# Reshaping a minibinder against an M15A peptidase domain

The target was a peptidase M15A C-terminal domain-containing protein, possibly just one domain of it. Its site combined a histidine-bearing center with surrounding loops rich in tyrosine, lysine and arginine.

Target sequence: MQLTENFNKSEFECKDGSVMPYSVLQNVKELAKNLQVLRDYLGVPITLTNGYRSPHYNDVVLPSRGYKTSKNSQHKKGKAGDIKAQGKSPLQVKSAIEHLIATGKMKQGGVGIYKTFIHYDIRGYRARWDYR

Starting binder, 86 residues: MKLSKEQKEELDDAIEVVYKKVGVKYPKKQRKALKSDKKAKKFMKSFIEFAKKNGITPPEEAIKGMDEEFLDILYEGAEDLQMELQ

Co-folded model of the target and the binder:
Amino acid sequence: MQLTENFNKSEFECKDGSVMPYSVLQNVKELAKNLQVLRDYLGVPITLTNGYRSPHYNDVVLPSRGYKTSKNSQHKKGKAGDIKAQGKSPLQVKSAIEHLIATGKMKQGGVGIYKTFIHYDIRGYRARWDYR
Amino acid sequence: MKLSKEQKEELDDAIEVVYKKVGVKYPKKQRKALKSDKKAKKFMKSFIEFAKKNGITPPEEAIKGMDEEFLDILYEGAEDLQMELQ
């Protein structure tokens, strides 16, 4: 299912193959629109390394593997994506997101920078962290 | 700070992930301070300073309230950090 010009629903699906509930799919559609704006701005492909995490995957599977996961994770709502942009550093991607938020072209949300990727979510209020 | 027992456990988990990122053992004494409502805010401020000294910045915006919103933001950051450490 094509969500935007460059983003297909399959790129956001939970790694355990769980079906997206309708409410999650609506959030994923909104997230994809925001990532399309970023993709158009950067001019390079964007890859998601993590998208939707089902309640079972997030709260049962990952903890059973030793991960400490949040009950209220934005990934469980279909509101978050962990992304890389081809040929761009995480800092370059963060700067683009910040600019697009500041100019009203992307929705305000959480932006976390890591060594190899950026977390972006559409929670609607500002949150920032740096774990490089 | 007025967090439930469950919320304190989640906070402790998020902090432990940050200590693992830095490669420093999460001290038992600091875990005890977190469980004290009286000492928790002071500990969180020193935790953020510890993280900054090691080149990382946990979310600071909501530390004033030490409420559910701050906890959700802190835990979200720590959650994704674990995916990178794999």
């Amino acid at each position: 299912m094509q969500l935007t010009e460059n983003f297909n629903k399959s790129e956001f699906e939970c790694k355990d193959g769980s079906v997206m509930p309708y409410s999650v799919l609506q959030n994923v559609k909104e997230l994809a629109k925001n990532l399309q704006v970023l993709r158009d701005y950067l001019g390079v492909p964007i890859t998601l390394t993590n998208g939707y995490r089902s309640p079972h995957y997030n709260d049962v599977v990952l903890p059973s593997r030793g991960y400490k996961t949040s009950k209220n994770s934005q990934h469980k709502k279909g509101k978050a994506g962990d992304i890389k942009a081809q040929g761009k550093s995480p800092l370059q991607v963060k700067s683009a997101i910040e600019h697009l938020i500041a100019t009203g072209k992307m929705k305000q949300g959480g932006v976390g920078i890591y060594k190899t990727f950026i977390h972006y979510d559409i929670r609607g209020y500002r949150a920032r962290w740096d774990y490089r | 700070m007025k967090l439930s027992k469950e919320q304190k456990e989640e906070l402790d988990d998020a902090i432990e992930v940050v200590y693992k990122k830095v490669g420093v053992k999460y001290p038992k004494k600091q875990r005890k301070a977190l469980k004290s409502d009286k000492k928790a805010k002071k500990f969180m401020k020193s935790f953020i300073e510890f993280a900054k000294k090691n080149g990382i910045t946990p979310p600071e915006e909501a530390i004033k309230g030490m409420d559910e919103e701050f906890l959700d933001i802190l835990y979200e950051g720590a959650e994704d950090l674990q995916m990178e450490l794999q």

All structures and binding outcomes here were predicted computationally, and none was measured in an experiment.

The binder initially laid helix 4 across the site, with Glu76, Glu79 and Asp80 facing the region around target Arg53, Ser73 and His119. Helix 1 and a loop touched the margins. Each design was built on, and compared with, the best one so far, called the working design.

## Helix 4 and the loops around it

The first design carried p.Gln82Asp, shortening a glutamine that rested against target Tyr67 and Lys68 and hydrogen-bonded to the latter's backbone. It was computed to be unfavorable and was dropped. No reliable pose emerged, leaving the cause unclear.

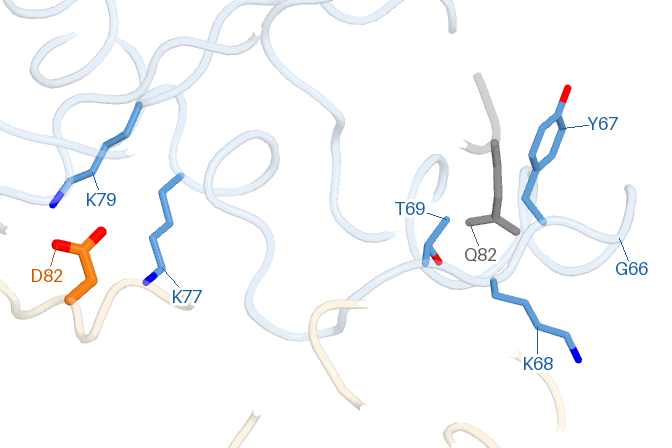
The p.Gln82Asp variant laid onto the earlier pose, with the old side chain gray, the new one orange, and target residues, including Tyr67, Lys68 and Thr69, blue. Here and below, any dashes link polar atoms that lie close in one sampled model; the text counts only contacts that most of the models share.

In p.Ile73Thr + p.Met83Leu, the isoleucine had lain against target Ala127 and Trp129, and the methionine against target Tyr67. The pair was predicted to boost binding and became the working design. Thr73 stayed on Trp129 and added a hydrogen bond to target Arg123, while Leu83 reached target Leu62 as well as Tyr67. Either the new polar partner or the broader hydrophobic contact could have helped.

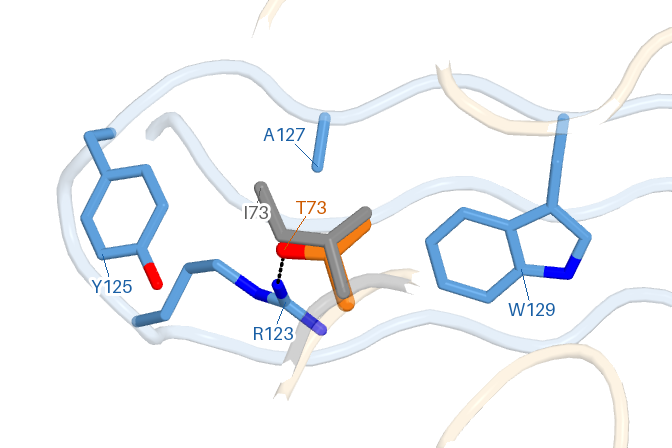
The p.Ile73Thr change beside target Arg123, Tyr125, Ala127 and Trp129.

Next, p.Tyr75Ala removed a side chain that contacted target Thr69 and Ser70 and hydrogen-bonded to the Thr69 backbone. This was computed to be strongly favorable and was kept. Ala75 touched only Ser70, but binder Glu79 now met that serine too, and binder Glu68 bonded to target Asn72; binder Asp13 lost its salt bridge to target Lys68. The bulky ring had perhaps kept the helix from settling against this loop.

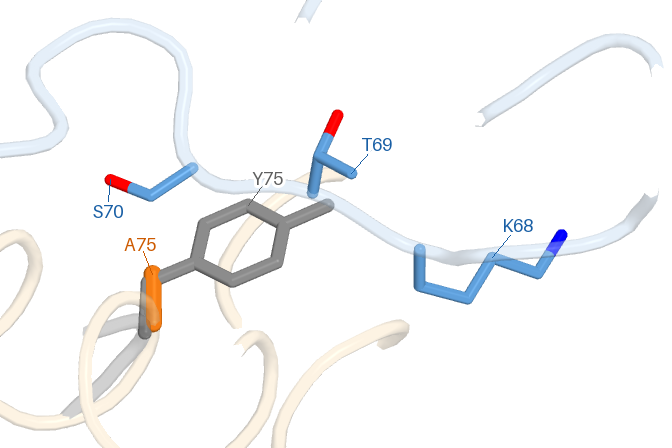
The p.Tyr75Ala change facing target Lys68, Thr69 and Ser70.

The design p.Asp13Asn + p.Val18Ile + p.Gln82Asp altered residues touching, respectively, target Lys68, Tyr131, and both Tyr67 and Lys68. It was predicted to diminish binding greatly and was discarded. The binder could not be placed with confidence, and no single change could be blamed.

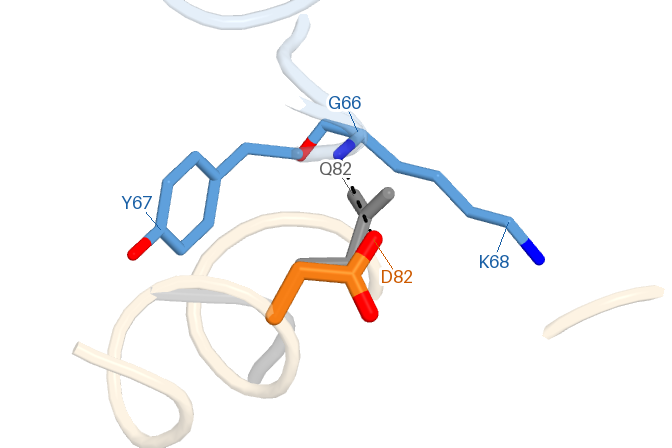
The p.Gln82Asp change near target Gly66, Tyr67 and Lys68.

Three amides came in with p.Asp13Asn + p.Thr57Asn + p.Glu79Gln. Asp13 had leaned on target Lys68, and Thr57 had paired backbones with target Asp130. Glu79 had formed a salt bridge with target Arg53 and contacted target Thr69, Ser70 and Ser73. Computed to be favorable, the set was carried forward. Both asparagines preserved their predecessors' contacts, while Gln79 lost Arg53 and Ser73 but hydrogen-bonded to target Asn58. Binder Leu83 shifted from target Tyr67 to Phe117. A neutral amide may have suited a helix face already crowded with acids, though that change was never isolated.

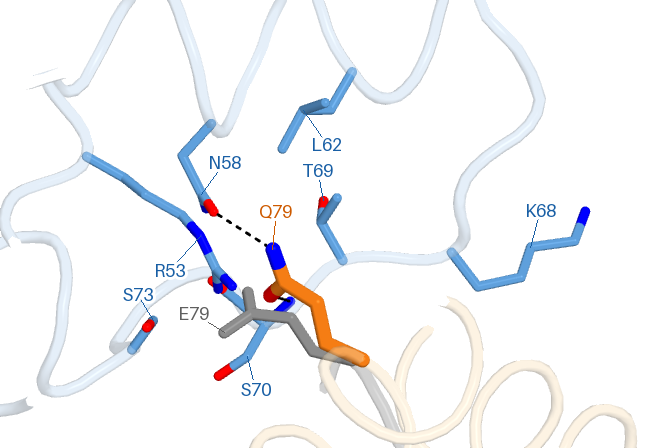
The p.Glu79Gln change among target Arg53, Asn58, Thr69, Ser70 and Ser73.

## The polar rim

In p.Glu10Ala + p.Asn13Lys + p.Glu84Leu, Glu10 had bonded to the backbone of target Lys71, and Asn13 had touched target Lys68. Glu84 had hydrogen-bonded to target Lys115 and Thr116 while lying against Phe117. The combination was computed to be highly unfavorable and was set aside. It gave no trustworthy pose; lost hydrogen bonds and a lysine introduced beside another lysine were both plausible causes.

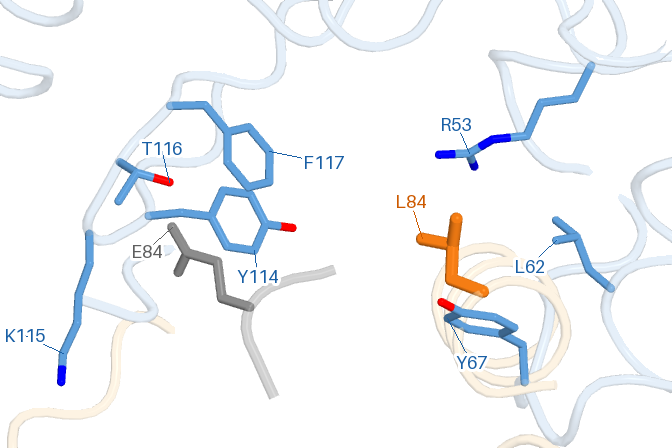
The p.Glu84Leu change overlaid on the earlier pose, near target Lys115, Thr116 and Phe117.

With p.Glu68Asp, a binder side chain hydrogen-bonded to target Asn72 lost one methylene. This was predicted to diminish binding sharply, so glutamate stayed. Asp68 appeared at a different patch, forming a salt bridge with target Lys84 and contacting target Thr116 and Phe117. Packing elsewhere against target Lys71, Trp129 and Tyr131 was lost, suggesting that the whole binder had shifted.

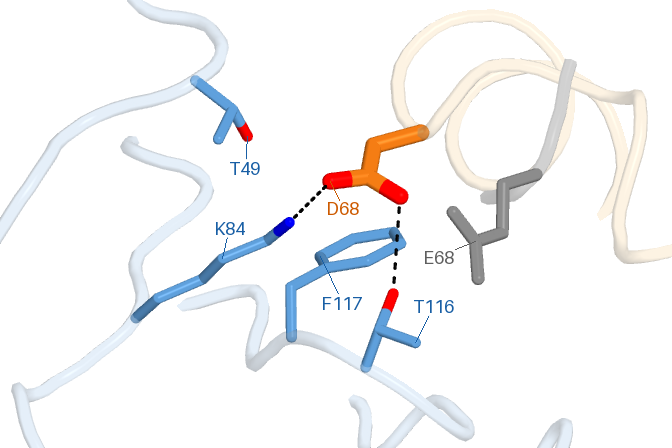
The p.Glu68Asp change near target Lys84, Thr116 and Phe117, with the old binder laid onto the new pose.

The same shortening, p.Glu61Asp, was applied to a loop residue that only grazed target Arg126, Ala127 and Arg128. The result was computed to be unfavorable and was not retained. Asp61 brushed Arg126 alone, perhaps reaching this basic patch less well, although such faint contacts explained little.

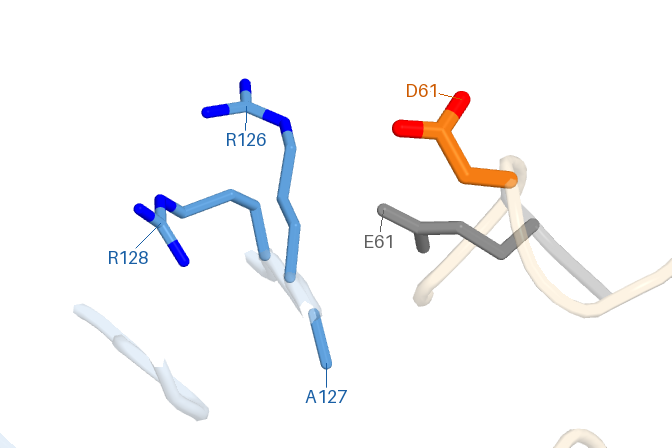
The p.Glu61Asp change alongside target Arg126, Ala127 and Arg128.

The design p.Glu61Ser + p.Glu84Ala removed that same acid together with the one bonded to target Lys115 and Thr116. Predicted to diminish binding, it was dropped. Ser61 had no lasting partner, and Ala84 retained only target Phe117. Losing the hydrogen bonds at position 84 probably mattered, but the two effects could not be separated.

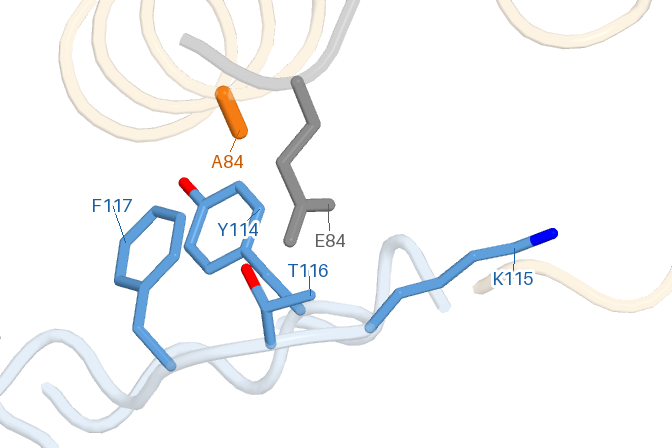
The p.Glu84Ala change beside target Tyr114, Lys115, Thr116 and Phe117.

## The histidine center and its neighboring loop

The change p.Asp80Leu replaced an aspartate that formed a salt bridge with target Arg53, hydrogen-bonded to target His75 and His119, and nestled against target Tyr114 and Phe117, close to the like charge of target Asp82. It was computed to be very unfavorable, and aspartate remained. No dependable pose resulted. Leucine could make none of those polar bonds, a loss that likely outweighed any relief from repulsion.

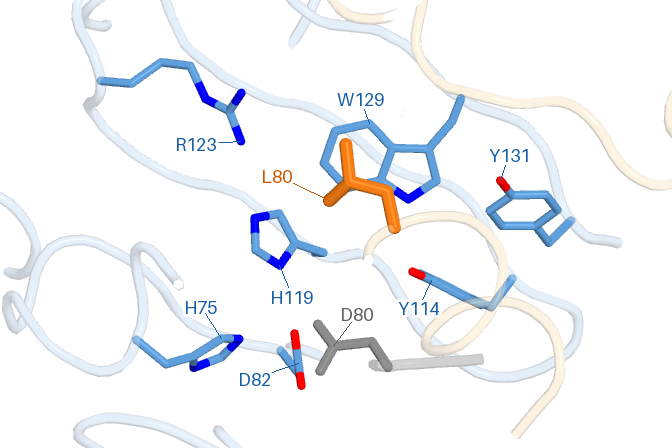
The p.Asp80Leu variant laid onto the earlier pose, among target His75, Asp82, Tyr114 and His119.

Then came p.Gly65Asn + p.Gln82Asp, pairing a loop glycine that had no regular target contact with the glutamine on target Tyr67 and Lys68. This was predicted to boost binding and became the working design. Binder Asp82 kept the glutamine's contacts, Asn65 stayed clear of the target, and binder Leu83 returned from target Phe117 to Tyr67. Since the same aspartate had appeared in losing designs, its effect may have depended on Asn65 or on the changes accumulated earlier.

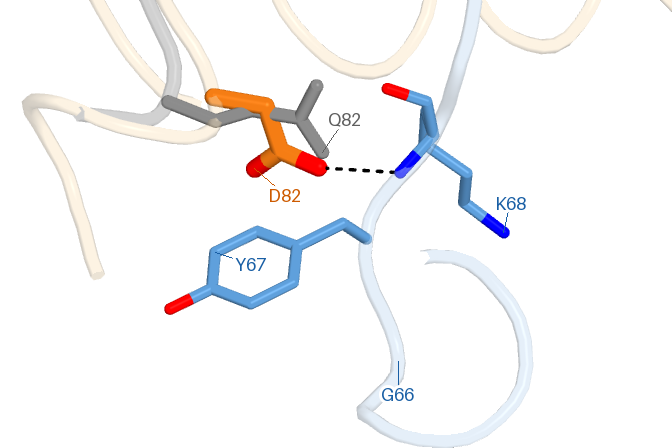
The p.Gln82Asp change against target Gly66, Tyr67 and Lys68.

## The flanks and the scaffold behind them

Of the residues altered in p.Val18Ile + p.Ser36Asp + p.Phe70Ala, only Val18 had consistently touched the target, at Tyr131. The design was computed to be unfavorable and was left behind. Ile18 held that tyrosine, but binder Pro58 lost it. The larger side chain may have displaced the proline, or removing the phenylalanine may have loosened the fold.

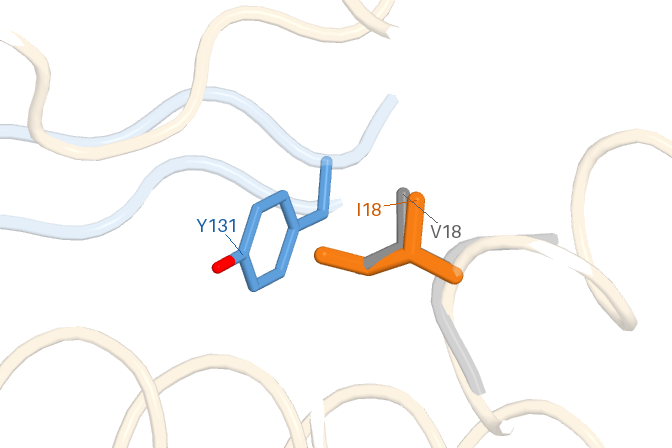
The p.Val18Ile change next to target Tyr131.

A charge reversal, p.Lys52Glu, fell on a helix 3 residue with no persistent target partner. It was predicted to diminish binding severely, so lysine stayed. The pose was uncertain, and direct contacts offered no explanation; altered electrostatics within the binder was one possibility.

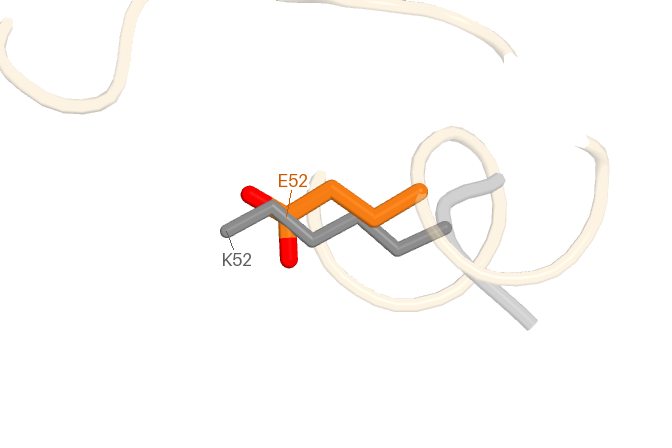
The p.Lys52Glu variant laid onto the earlier pose, with no target residue close enough to draw.

In p.Val18Ile + p.Asp67Asn + p.Leu71Phe, the valine on target Tyr131 changed alongside two residues outside the interface. This was computed to be strongly unfavorable and was rejected. Ile18 again touched Tyr131 while binder Pro58 lost it, and binder Glu61 gained a salt bridge to target Arg126. Asn67 and Phe71 did not engage the target, so any effect of theirs was probably indirect.

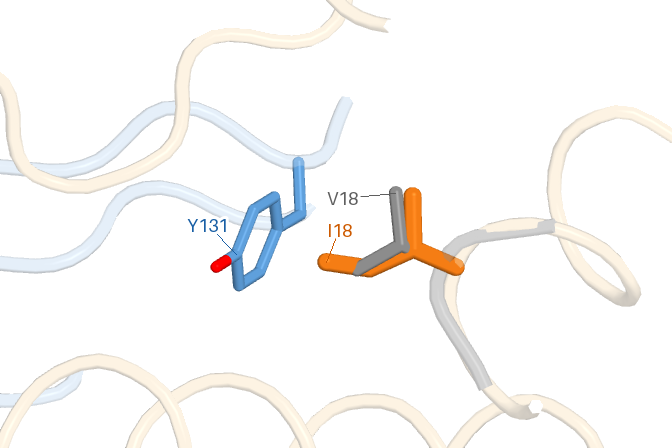
The p.Val18Ile change shown with target Tyr131.

The design p.Asn57Lys + p.Ala75Tyr + p.Leu83Met changed the backbone partner of target Asp130, the alanine on target Ser70, and the leucine on target Leu62 and Tyr67. Predicted to diminish binding greatly, it was not kept. No convincing pose emerged. The restored tyrosine was the leading suspect, since removing it alone had helped so much.

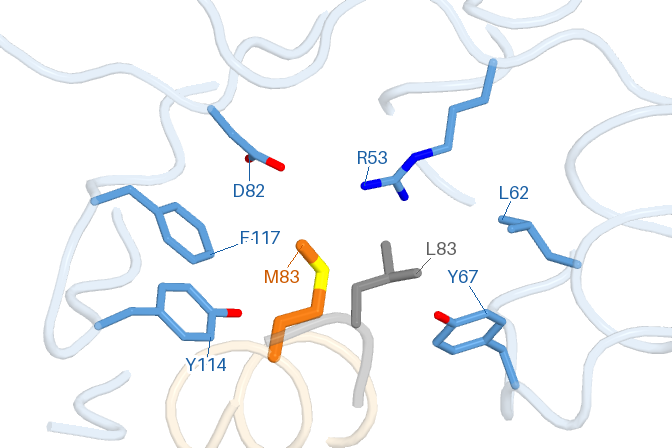
The p.Leu83Met change overlaid on the earlier pose, near target Leu62, Tyr67 and Phe117.

With p.Val18Ile + p.Lys52Glu, the valine against target Tyr131 and the outlying helix 3 lysine changed together. The pair was computed to be highly unfavorable and was dropped. Neither new residue held a target contact, binder Pro58 left Tyr131, and binder Gln79 lost its bond to target Asn58. The charge reversal, damaging by itself, could have sufficed.

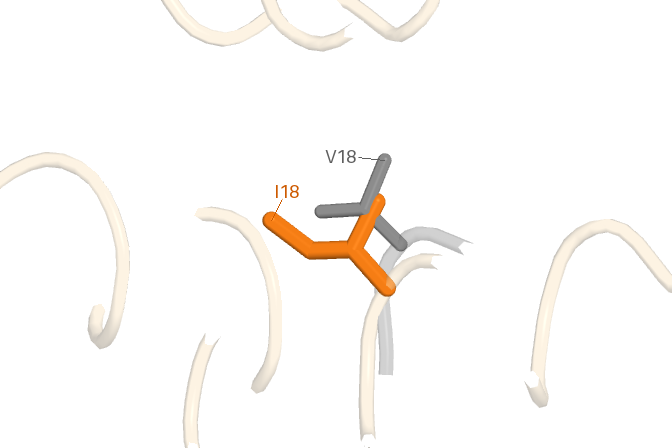
The p.Val18Ile change with the old binder laid onto the new pose and no target residue near enough to draw.

Neither residue replaced in p.Val24Leu + p.Leu71Phe had maintained contact with the target. The design was predicted to diminish binding and was set aside. Both replacements remained outside the interface, although binder Glu6 now touched target Lys71. The added bulk may have strained the binder's own packing.

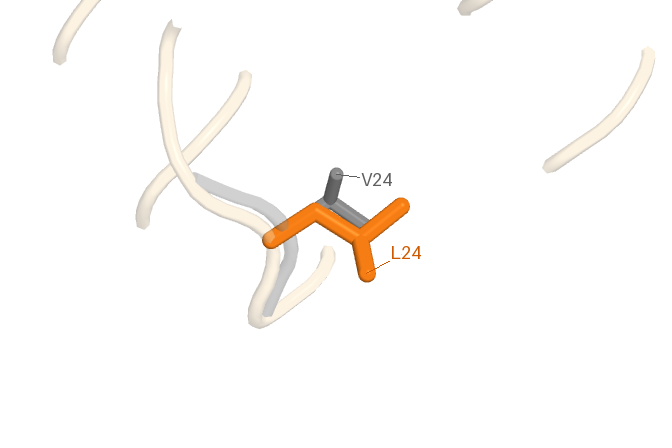
The p.Val24Leu change, with no target residue within drawing range.

The design p.Val18Ile + p.Met66Phe altered the valine on target Tyr131 and a loop methionine with no regular target partner. It was computed to be very unfavorable, leaving the working design unchanged. Without a reliable pose, the cause stayed unresolved.

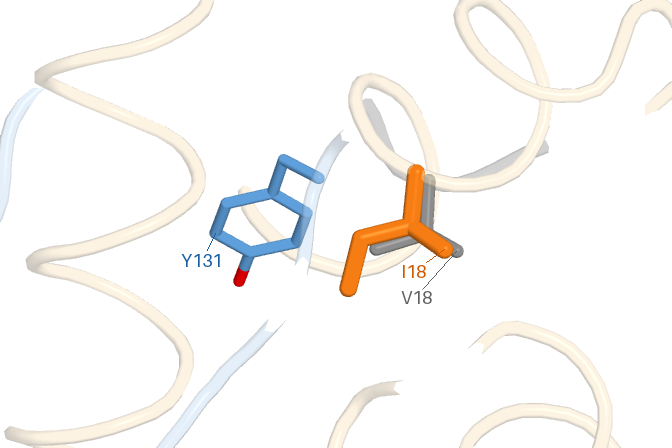
The p.Val18Ile change in the vicinity of target Tyr131.

## The interface as a whole

The best design carried p.Asp13Asn + p.Thr57Asn + p.Gly65Asn + p.Ile73Thr + p.Tyr75Ala + p.Glu79Gln + p.Gln82Asp + p.Met83Leu. It was predicted to bind far better than the start, with a confidently modelled interface.

Final sequence: MKLSKEQKEELDNAIEVVYKKVGVKYPKKQRKALKSDKKAKKFMKSFIEFAKKNGINPPEEAIKNMDEEFLDTLAEGAQDLDLELQ

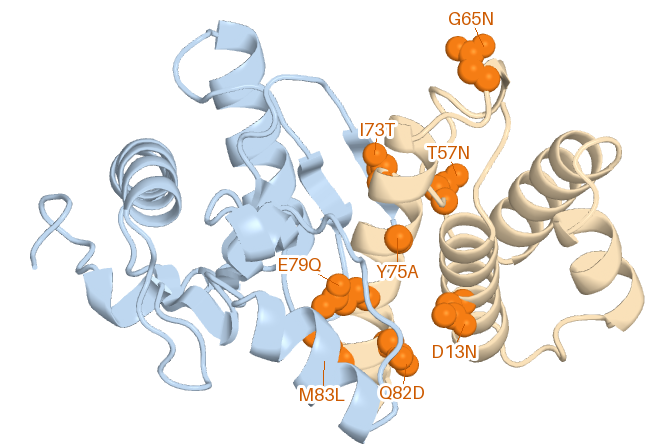
The whole final complex, with the target pale blue, the binder pale orange, and side chains that differ from the start as orange spheres.

The predictions favored an interface carried by binder helix 4. Its best-supported preferences were aspartate at 80, facing target Arg53, His75 and His119, and a small residue at 75, against target Ser70. Binder Glu76 made extensive central contacts but was never varied. Evidence from combined changes supported threonine at 73 for target Arg123, glutamine at 79 for target Asn58, leucine at 83 for target Leu62 and Tyr67, and glutamate at 84 for target Thr116. Aspartate at binder position 82 appeared acceptable only in some backgrounds.

Within the binder, the predictions argued against a hydrophobic replacement at 80, a bulky ring at 75, shorter acids at 61 or 68, and charge reversal at 52. Every design with Ile18 or Phe71 also fared worse, though neither was tried alone. They therefore favored leaving binder Val18 and Pro58 together on target Tyr131 and preserving the hydrophobic scaffold behind the binding face.